Mutating an antibody against a KOW domain protein

The starting design is an antibody Fv, made of a VH and a VL chain, set against a KOW domain-containing protein from a marine sediment metagenome. All structures and binding changes here come from a computational model, and none has been observed in an experiment.

Target sequence: MLEIAPASEFKLRPGMLVLGKVNHTQVPGKISRITRGEVVVDFSGTGYGFTKAMRRRNLQVVLTRKARII

Starting design: VH: EVQLQQSGPGLVKPSQTLSLTCAISGDSIRNVIAFWNWIRQSPSRGLEWLGRTFYNSKWNNDYAVSVKSRITINPDTSKNQFSLQLNSVTPEDTAVYYCARLAHDADKPGSGPTMDVWGQGTMVTVSS VL: QAVVTQPASVSGSPGQSITISCTGTSSDVRQIDYISWYQQHPGKAPKLIIYEVTKRPSGISYRFSGSKSGNTASLTISGLQAEDEANYYCSSYAKGLSFGGGTKVTVL

Structure prediction before any mutation:
């Protein structure tokens, strides 16, 4: 079973898998890019939109083997 | 590896409830990067997505507008299964019903989600 | 109603390349930003062959390729073989999950 942790505990990078709140629902997405103050998350393929700029506090990192190494 | 096994009756009378179950092996129904879908296929409508259930922090459902008033999809965590109930069926609901997983691959986090795992299909006929 | 449309049929001879289109029904090109393609032989469940417009799952032949331009995603089958005769569906995830009407590929 995959675990999650607050994004504040990680050095965020493009391609990381996260859960983000979209219209009151936590939805998986991937980090597209990191800008000043925000993280752009791509939710394409989930039906919850395409990309969304989000604050780190609204994201949880999915604890994959690669997330723990990176 | 991940497999979906469907069960349920193939014949349902009009006005009754169609009820199917999808058993999951090789993955958890609580997988936070997965969505658990029901889809049906008929000659007149082709492939038609009906809805899904998924878990992150709570259970969530999304239903297609066309069936939203009649559909319920329920997870069963103890059996690692999810069900489809479609109320008040008519002959228009005759179709092959599929369950399918839409999921990210934890080993390829830069890739988008895929619907690469499907159940075997269940032919459901609605007839008197 | 339909989010994407497909031609009803496409045919080709063995060894040729064919292309199947999947065209968005609205002017919002984002509806085809994430397109998957499925192959379905009679009596079987659909099989994923392309996801995220261009990507092949493990085990899918390099003869299958995907692309998009404007409001149209395309599946190309090169080196057409008899076993490619099947129905092909595209899907869009822009508003839930929706499928095109399907394209029957006939190998002449």
């Amino acid at each position: 079973m995959l675990e999650i942790a607050p994004a504040s505990e990680f050095k965020l990078r493009p391609g990381m898998l996260v859960l983000g709140k979209v219209n009151h629902t936590q939805v998986p997405g991937k980090i597209s890019r990191i800008t000043r103050g925000e993280v752009v998350v791509d939710f394409s393929g989930t039906g919850y939109g395409f990309t969304k700029a989000m604050r780190r506090r609204n994201l949880q990192v999915v604890l994959t083997r690669k997330a723990r190494i990176i | 590896e991940v497999q979906l096994q469907q069960s349920g009756p193939g014949l349902v009378k009009p006005s009754q409830t169609l009820s199917l179950t999808c058993a999951i092996s090789g993955d958890s129904i609580r997988n936070v990067i997965a969505f658990w879908n029901w889809i049906r296929q008929s000659p007149s409508r082709g492939l038609e997505w009906l809805g899904r259930t998924f878990y992150n922090s709570k259970w969530n459902n999304d239903y297609a507008v066309s069936v939203k008033s009649r559909i319920t999809i329920n997870p069963d965590t103890s059996k690692n299964q999810f069900s489809l109930q479609l109320n008040s069926v008519t002959p228009e609901d005759t179709a092959v019903y599929y369950c399918a997983r839409l999921a990210h691959d934890a080993d390829k986090p830069g890739s988008g989600p895929t619907m690469d795992v499907w159940g075997q299909g269940t032919m459901v006929t609605v007839s008197s | 109603q339909a989010v994407v449309t497909q031609p009803a049929s496409v045919s080709g001879s063995p060894g040729q390349s064919i292309t199947i289109s999947c065209t968005g029904t609205s002017s919002d090109v984002r509806q085809i930003d994430y397109i998957s393609w499925y192959q379905q032989h009679p009596g079987k469940a659909p099989k994923l062959i392309i996801y995220e417009v261009t990507k092949r799952p493990s085990g899918i032949s390099y003869r299958f390729s995907g692309s998009k331009s404007g409001n149209t995603a395309s599946l190309t089958i090169s080196g057409l073989q008899a076993e490619d005769e099947a129905n092909y569906y595209c899907s869009s995830y822009a508003k839930g999950l929706s499928f095109g009407g399907g394209t029957k590929v006939t190998v002449l």

Numbering runs sequentially along each chain, and residues without a VH or VL label are the target's. How does the antibody sit? VH I33, F35 and H104 gather around P28 and the neighbouring nonpolar surface. VH R52, VH P113, VL Y34 and VL Y93 meet the loop from S44 to T46. Further along, VH F54 lies against Y48 and VL R30 against F50, while VL E52 forms a salt bridge with K30.

What does the mutation VH V32W do in CDR-H1? Predicted affinity decreases. Valine rests on L19; tryptophan keeps that contact, reaches I4 and hydrogen-bonds to the backbone of L2. These added contacts do not explain the loss, and the starting design remains the running best.

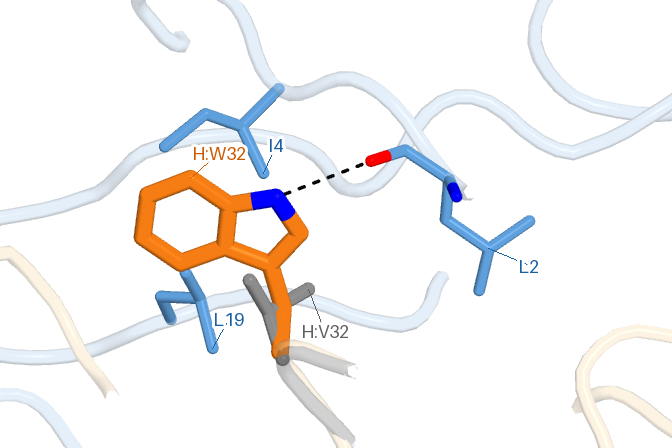
VH V32W beside L2, I4 and L19, with the old side chain gray, the new one orange and target residues blue. The close-ups each come from a single predicted structure, whose polar contacts are dashed; the text follows the consensus of the predictions, so the two can differ.

How about VH N31R with VH I33V, in the same loop? Computed binding goes down sharply. VH N31 only grazes L2, and arginine finds no lasting partner. Valine, a carbon shorter than isoleucine, keeps L17 and P28 but loses L2 and V62. Poorer coverage of this nonpolar patch is a plausible cause, though the two mutations are not tested apart.

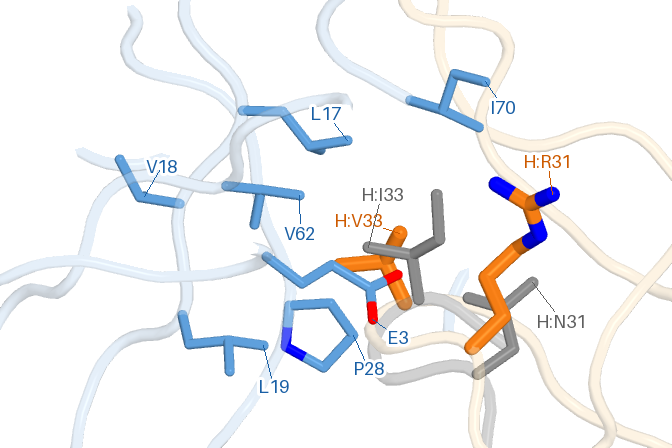
VH I33V and N31R, with target residues including L17, P28 and V62.

What follows from VH L102I and VH P113A in CDR-H3? The predicted effect is strongly negative. Beforehand, the leucine brushes G45 and the proline sits against it; afterwards, the model cannot place the antibody reliably. Branching nearer the backbone or losing proline's rigidity could each disturb the loop.

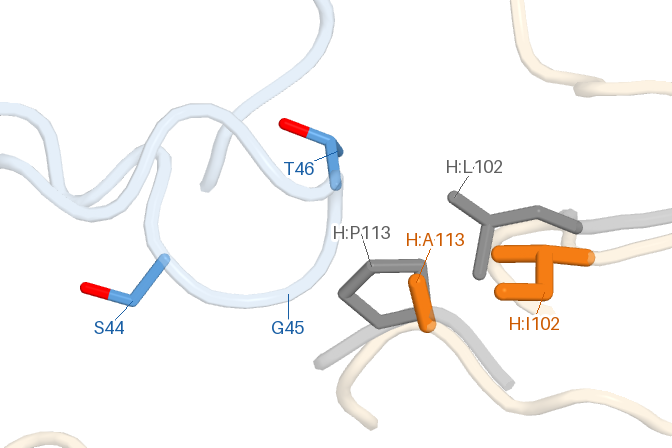
VH P113A and L102I near S44, G45 and T46.

And VH L102Y together with VL Q31Y in CDR-L1? Predicted affinity increases. Where leucine hardly meets G45, VH Y102 lies against it and hydrogen-bonds to its backbone, which glycine's lack of a side chain leaves accessible. VL Q31 has no stable contact, whereas VL Y31 meets the aromatic F50. VH V32 also gains V62, and VL Y93 gains T46 and G47. Either tyrosine may be responsible, and both enter the running best.

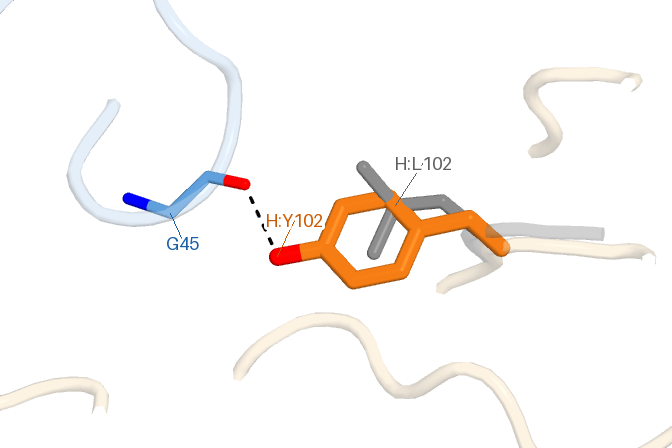
VH L102Y beside G45.

What happens with VH F35L in CDR-H1? This variant is far inferior by the score. Phenylalanine covers P28 and T46, and with leucine no dependable binding arrangement emerges. Flat rings stack well on proline, so this site seems to need shape as well as hydrophobicity.

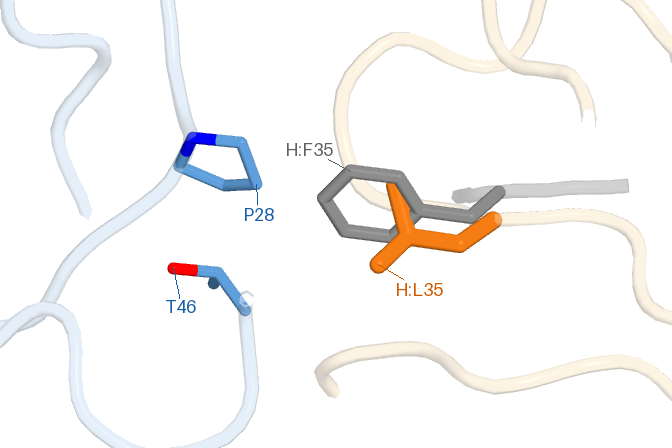
VH F35L near P28 and T46.

What of VH F35Y, paired with VL Y31L? Predicted binding is greatly reduced. VH Y35 merely skims V27, P28 and T46, while VL L31 still meets F50. Contacts from VH V32 to V62 and VH N56 to L19 disappear. The added hydroxyl may fit poorly, suggesting a specific preference for phenylalanine, but the VL mutation could contribute.

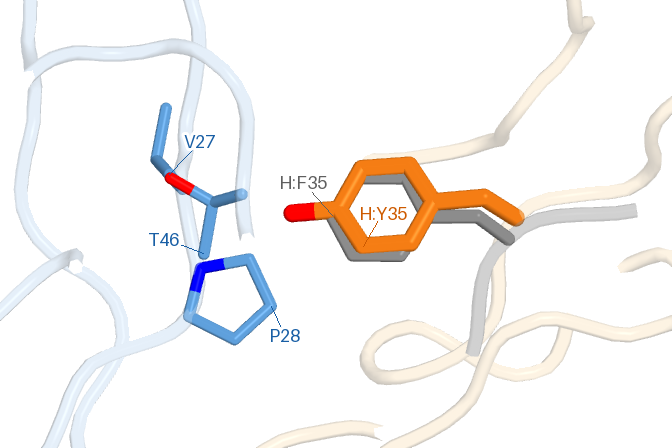
VH F35Y with V27, P28 and T46.

How does VH G112P fare in CDR-H3? Computed binding goes down. Glycine makes a faint contact with K30, and proline has no consistent contact at all. So little is lost at the interface that the cause may lie in the loop, where glycine permits backbone angles that other residues resist.

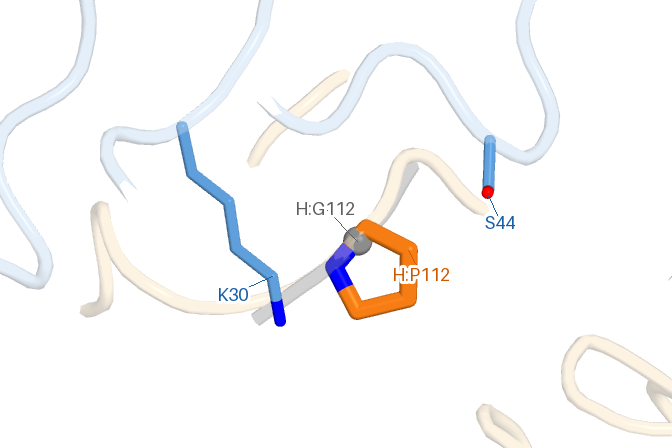
VH G112P near K30 and S44.

The next round combines VH R52Y in CDR-H2 with VH P113Q; what results? Predicted affinity decreases steeply. In the running best, the arginine hydrogen-bonds to the backbone of T46 and the proline rests on G45. The variant's placement is too uncertain to read contacts from. Both mutations alter supports for the same target loop, and either could be at fault.

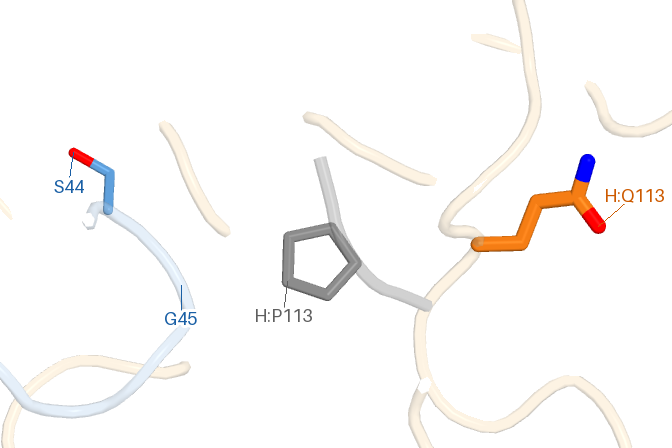
VH P113Q near S44 and G45, with the variant laid onto the earlier design's pose.

What do VH H104V and VH G112W do to CDR-H3? By the score, the result is much inferior. Valine keeps histidine's contact with L17 but loses P28. Tryptophan, replacing a glycine that just reaches K30, spreads over G29, K30, D42, F43 and G45. The antibody shifts, and VH V32, F35 and F54 lose V62, T46 and Y48 respectively. The new bulk may be levering established contacts apart, although the missing ring at VH 104 could matter too.

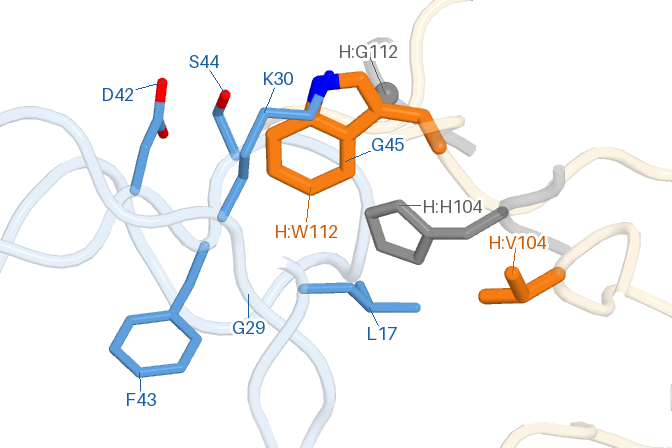
VH G112W and H104V, with target residues including L17, K30, D42 and G45.

Where do VH Y102H and VL R30W, in CDR-L1, lead? Computed binding goes a long way down. They replace the tyrosine bonded to G45 and the arginine lying along F50, and the model no longer settles on a trustworthy complex. Histidine may be too short for tyrosine's hydrogen bond, or tryptophan too bulky for its site.

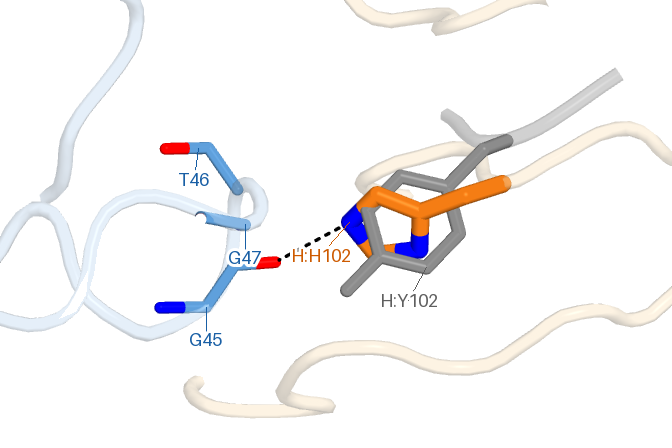
VH Y102H near G45, T46 and G47.

And VL R30V on its own? The predicted effect is heavily negative. Arginine reaches F50, whereas valine holds no contact with the target; VH V32 and N56 also lose V62 and L19. Arginine's long arm and flat, charged tip suit an aromatic face, which may be why neither replacement serves here.

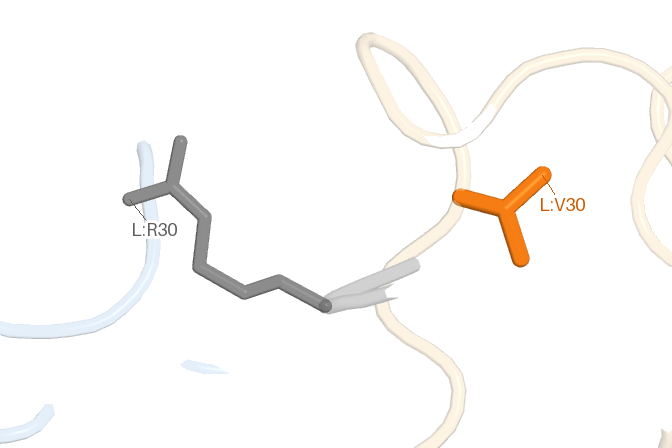
VL R30V, with the old binder laid onto the new pose and no target residue close enough to draw.

How do VH R52K and VH G112L work out? Predicted binding is reduced by a wide margin. Lysine preserves arginine's hydrogen bond to the T46 backbone. Leucine adds only glancing contacts with D42 and S44 to glycine's with K30, and VH N56 loses L19. These small changes explain little. The result fits a need for glycine at VH 112, but lysine is not cleared.

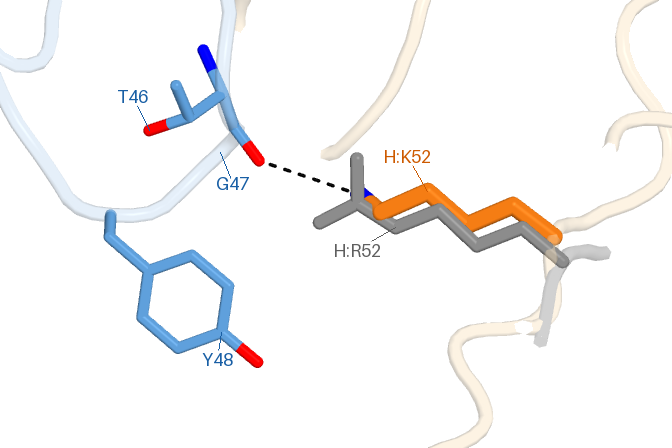
VH R52K beside T46, G47 and Y48.

What comes of VL Y93T in CDR-L3? Predicted binding is improved. Tyrosine lies across G45, T46 and G47; threonine keeps only G45 but hydrogen-bonds to the backbone of S44. Elsewhere, VH F54 gains V27, VH D62 settles against Y48, VH N56 moves its hydrogen bond from the backbone of Q26 to the side chain, and VH V32 loses V62. A short hydroxyl-bearing residue may let the target loop nestle more comfortably. The mutation joins the running best.

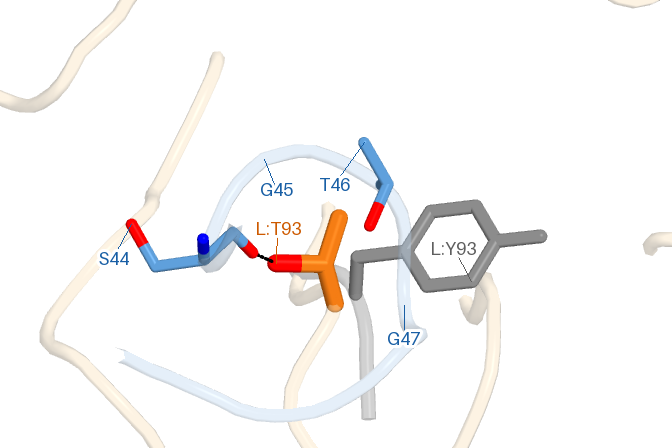
VL Y93T along S44, G45, T46 and G47.

What about VH H104W with VL T93S? Predicted binding is essentially unchanged. Tryptophan retains histidine's L17 and P28 and adds T46. Serine stays on G45 but trades the bond to S44 for a backbone-to-backbone one with G47, and VH R30 loses M1. Both mutations may be tolerated, or their effects may cancel. Neither is carried forward.

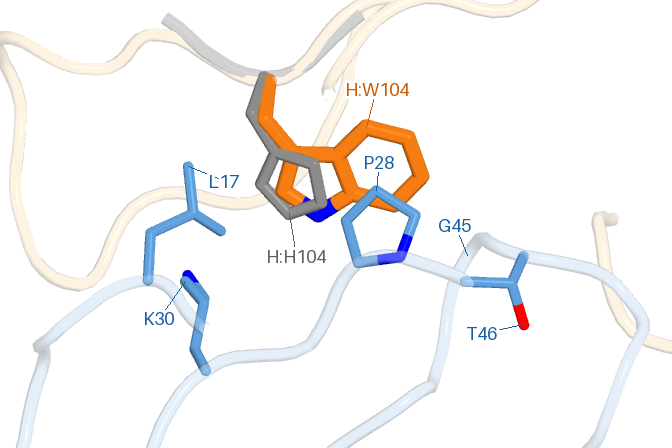
VH H104W, with target residues including L17, P28 and T46.

What does VL Y34R bring to CDR-L1? Predicted affinity decreases substantially. Tyrosine covers S44 and G45. Arginine keeps S44 and forms a salt bridge with D42, but puts positive charge beside K30. The bridge from VL E52 to K30 vanishes, as does the bond from VH N56 to Q26. The new charge pair apparently cannot repay the lost ring and the disturbance around K30.

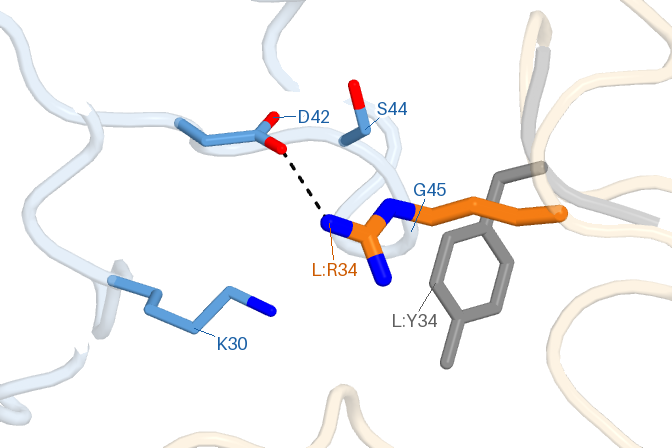
VL Y34R among K30, D42, S44 and G45.

How does the design respond to VH F54V in CDR-H2 plus VL Y34N? Computed binding goes down markedly. VH F54 spans T25, V27 and Y48, while valine scarcely reaches Y48. Asparagine only brushes S44 and G45, which tyrosine covers, and the VH N56 bond returns to the Q26 backbone. Both smaller residues probably leave gaps, though their shares of the loss are unknown.

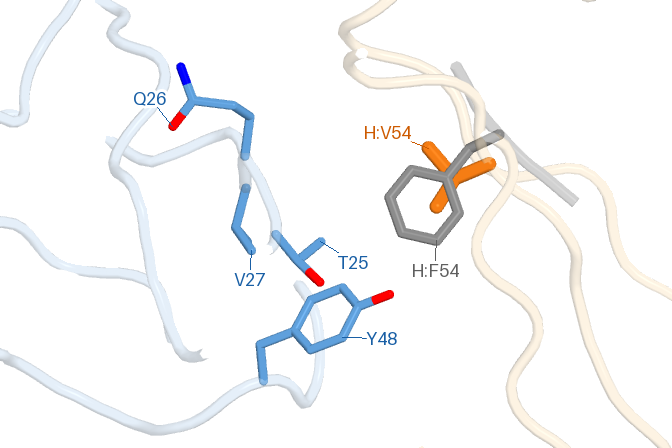
VH F54V with T25, Q26, V27 and Y48.

What is the effect of VH N56T in CDR-H2 with VH H104Y? The pair is superior by the score. Threonine keeps asparagine's contacts with L19 and Q26, bonding to the latter's backbone instead of its side chain. Tyrosine extends histidine's coverage of L17 and P28 to G29 and T46, and hydrogen-bonds to the P28 backbone. VH V32 regains V62, while VH F54 loses V27 and VH A106 loses L2. That hydrogen bond, absent with histidine, valine or tryptophan, is a plausible advantage, but neither mutation is tested alone. Both are kept.

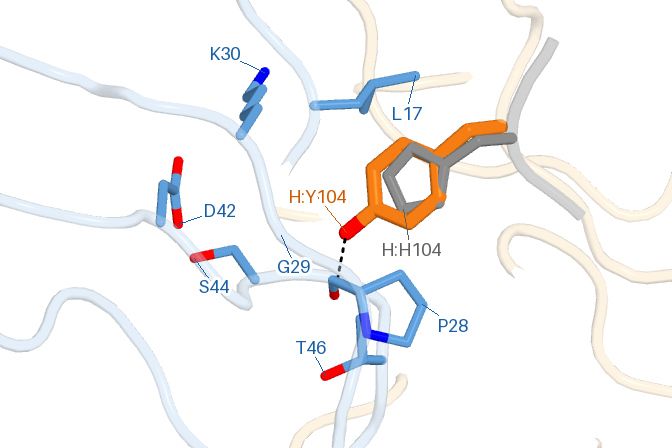
VH H104Y, with target residues including L17, P28, G29 and T46.

This design is the overall best, with far higher predicted affinity than the start and a confidently modelled interface. It carries VH N56T, L102Y and H104Y, and VL Q31Y and Y93T.

Final design: VH: EVQLQQSGPGLVKPSQTLSLTCAISGDSIRNVIAFWNWIRQSPSRGLEWLGRTFYTSKWNNDYAVSVKSRITINPDTSKNQFSLQLNSVTPEDTAVYYCARYAYDADKPGSGPTMDVWGQGTMVTVSS VL: QAVVTQPASVSGSPGQSITISCTGTSSDVRYIDYISWYQQHPGKAPKLIIYEVTKRPSGISYRFSGSKSGNTASLTISGLQAEDEANYYCSSTAKGLSFGGGTKVTVL

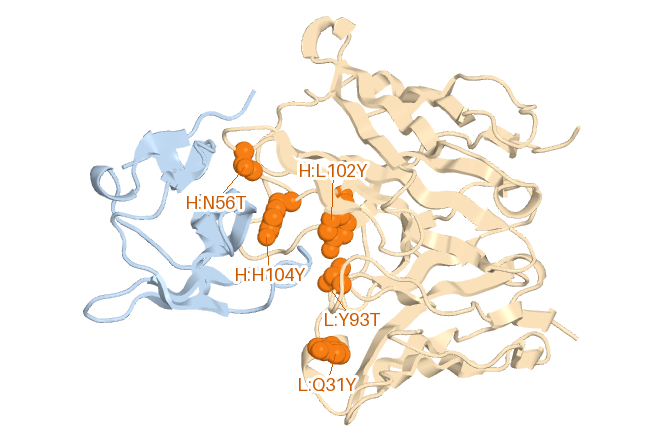
The whole final complex, with the target pale blue, the binder pale orange and side chains that differ from the start as orange spheres.

So what does this target want? Around L17 and P28, the predictions favor phenylalanine at VH 35 and, less certainly, isoleucine at VH 33 and tyrosine at VH 104. Along S44 to T46, they favor a ring at VL 34 and side chains that hydrogen-bond to exposed backbone: tyrosine at VH 102, arginine at VH 52 and the short threonine at VL 93, which bonds to G45 in the final model. VH P113 rests on the same loop. F50 is best served by arginine at VL 30, with tyrosine beside it at VL 31, Y48 by phenylalanine at VH 54, and Q26 by a small polar residue at VH 56. Preferences drawn from paired mutations remain tentative.

The predictions argue against tryptophan at VH 32, replacing glycine at VH 112, shrinking the aromatic residues at VH 35, VH 54 and VL 34, and adding positive charge near the bridge between VL E52 and K30. They favor rings and hydroxyls that fit the target's surface while leaving the surrounding contacts largely in place.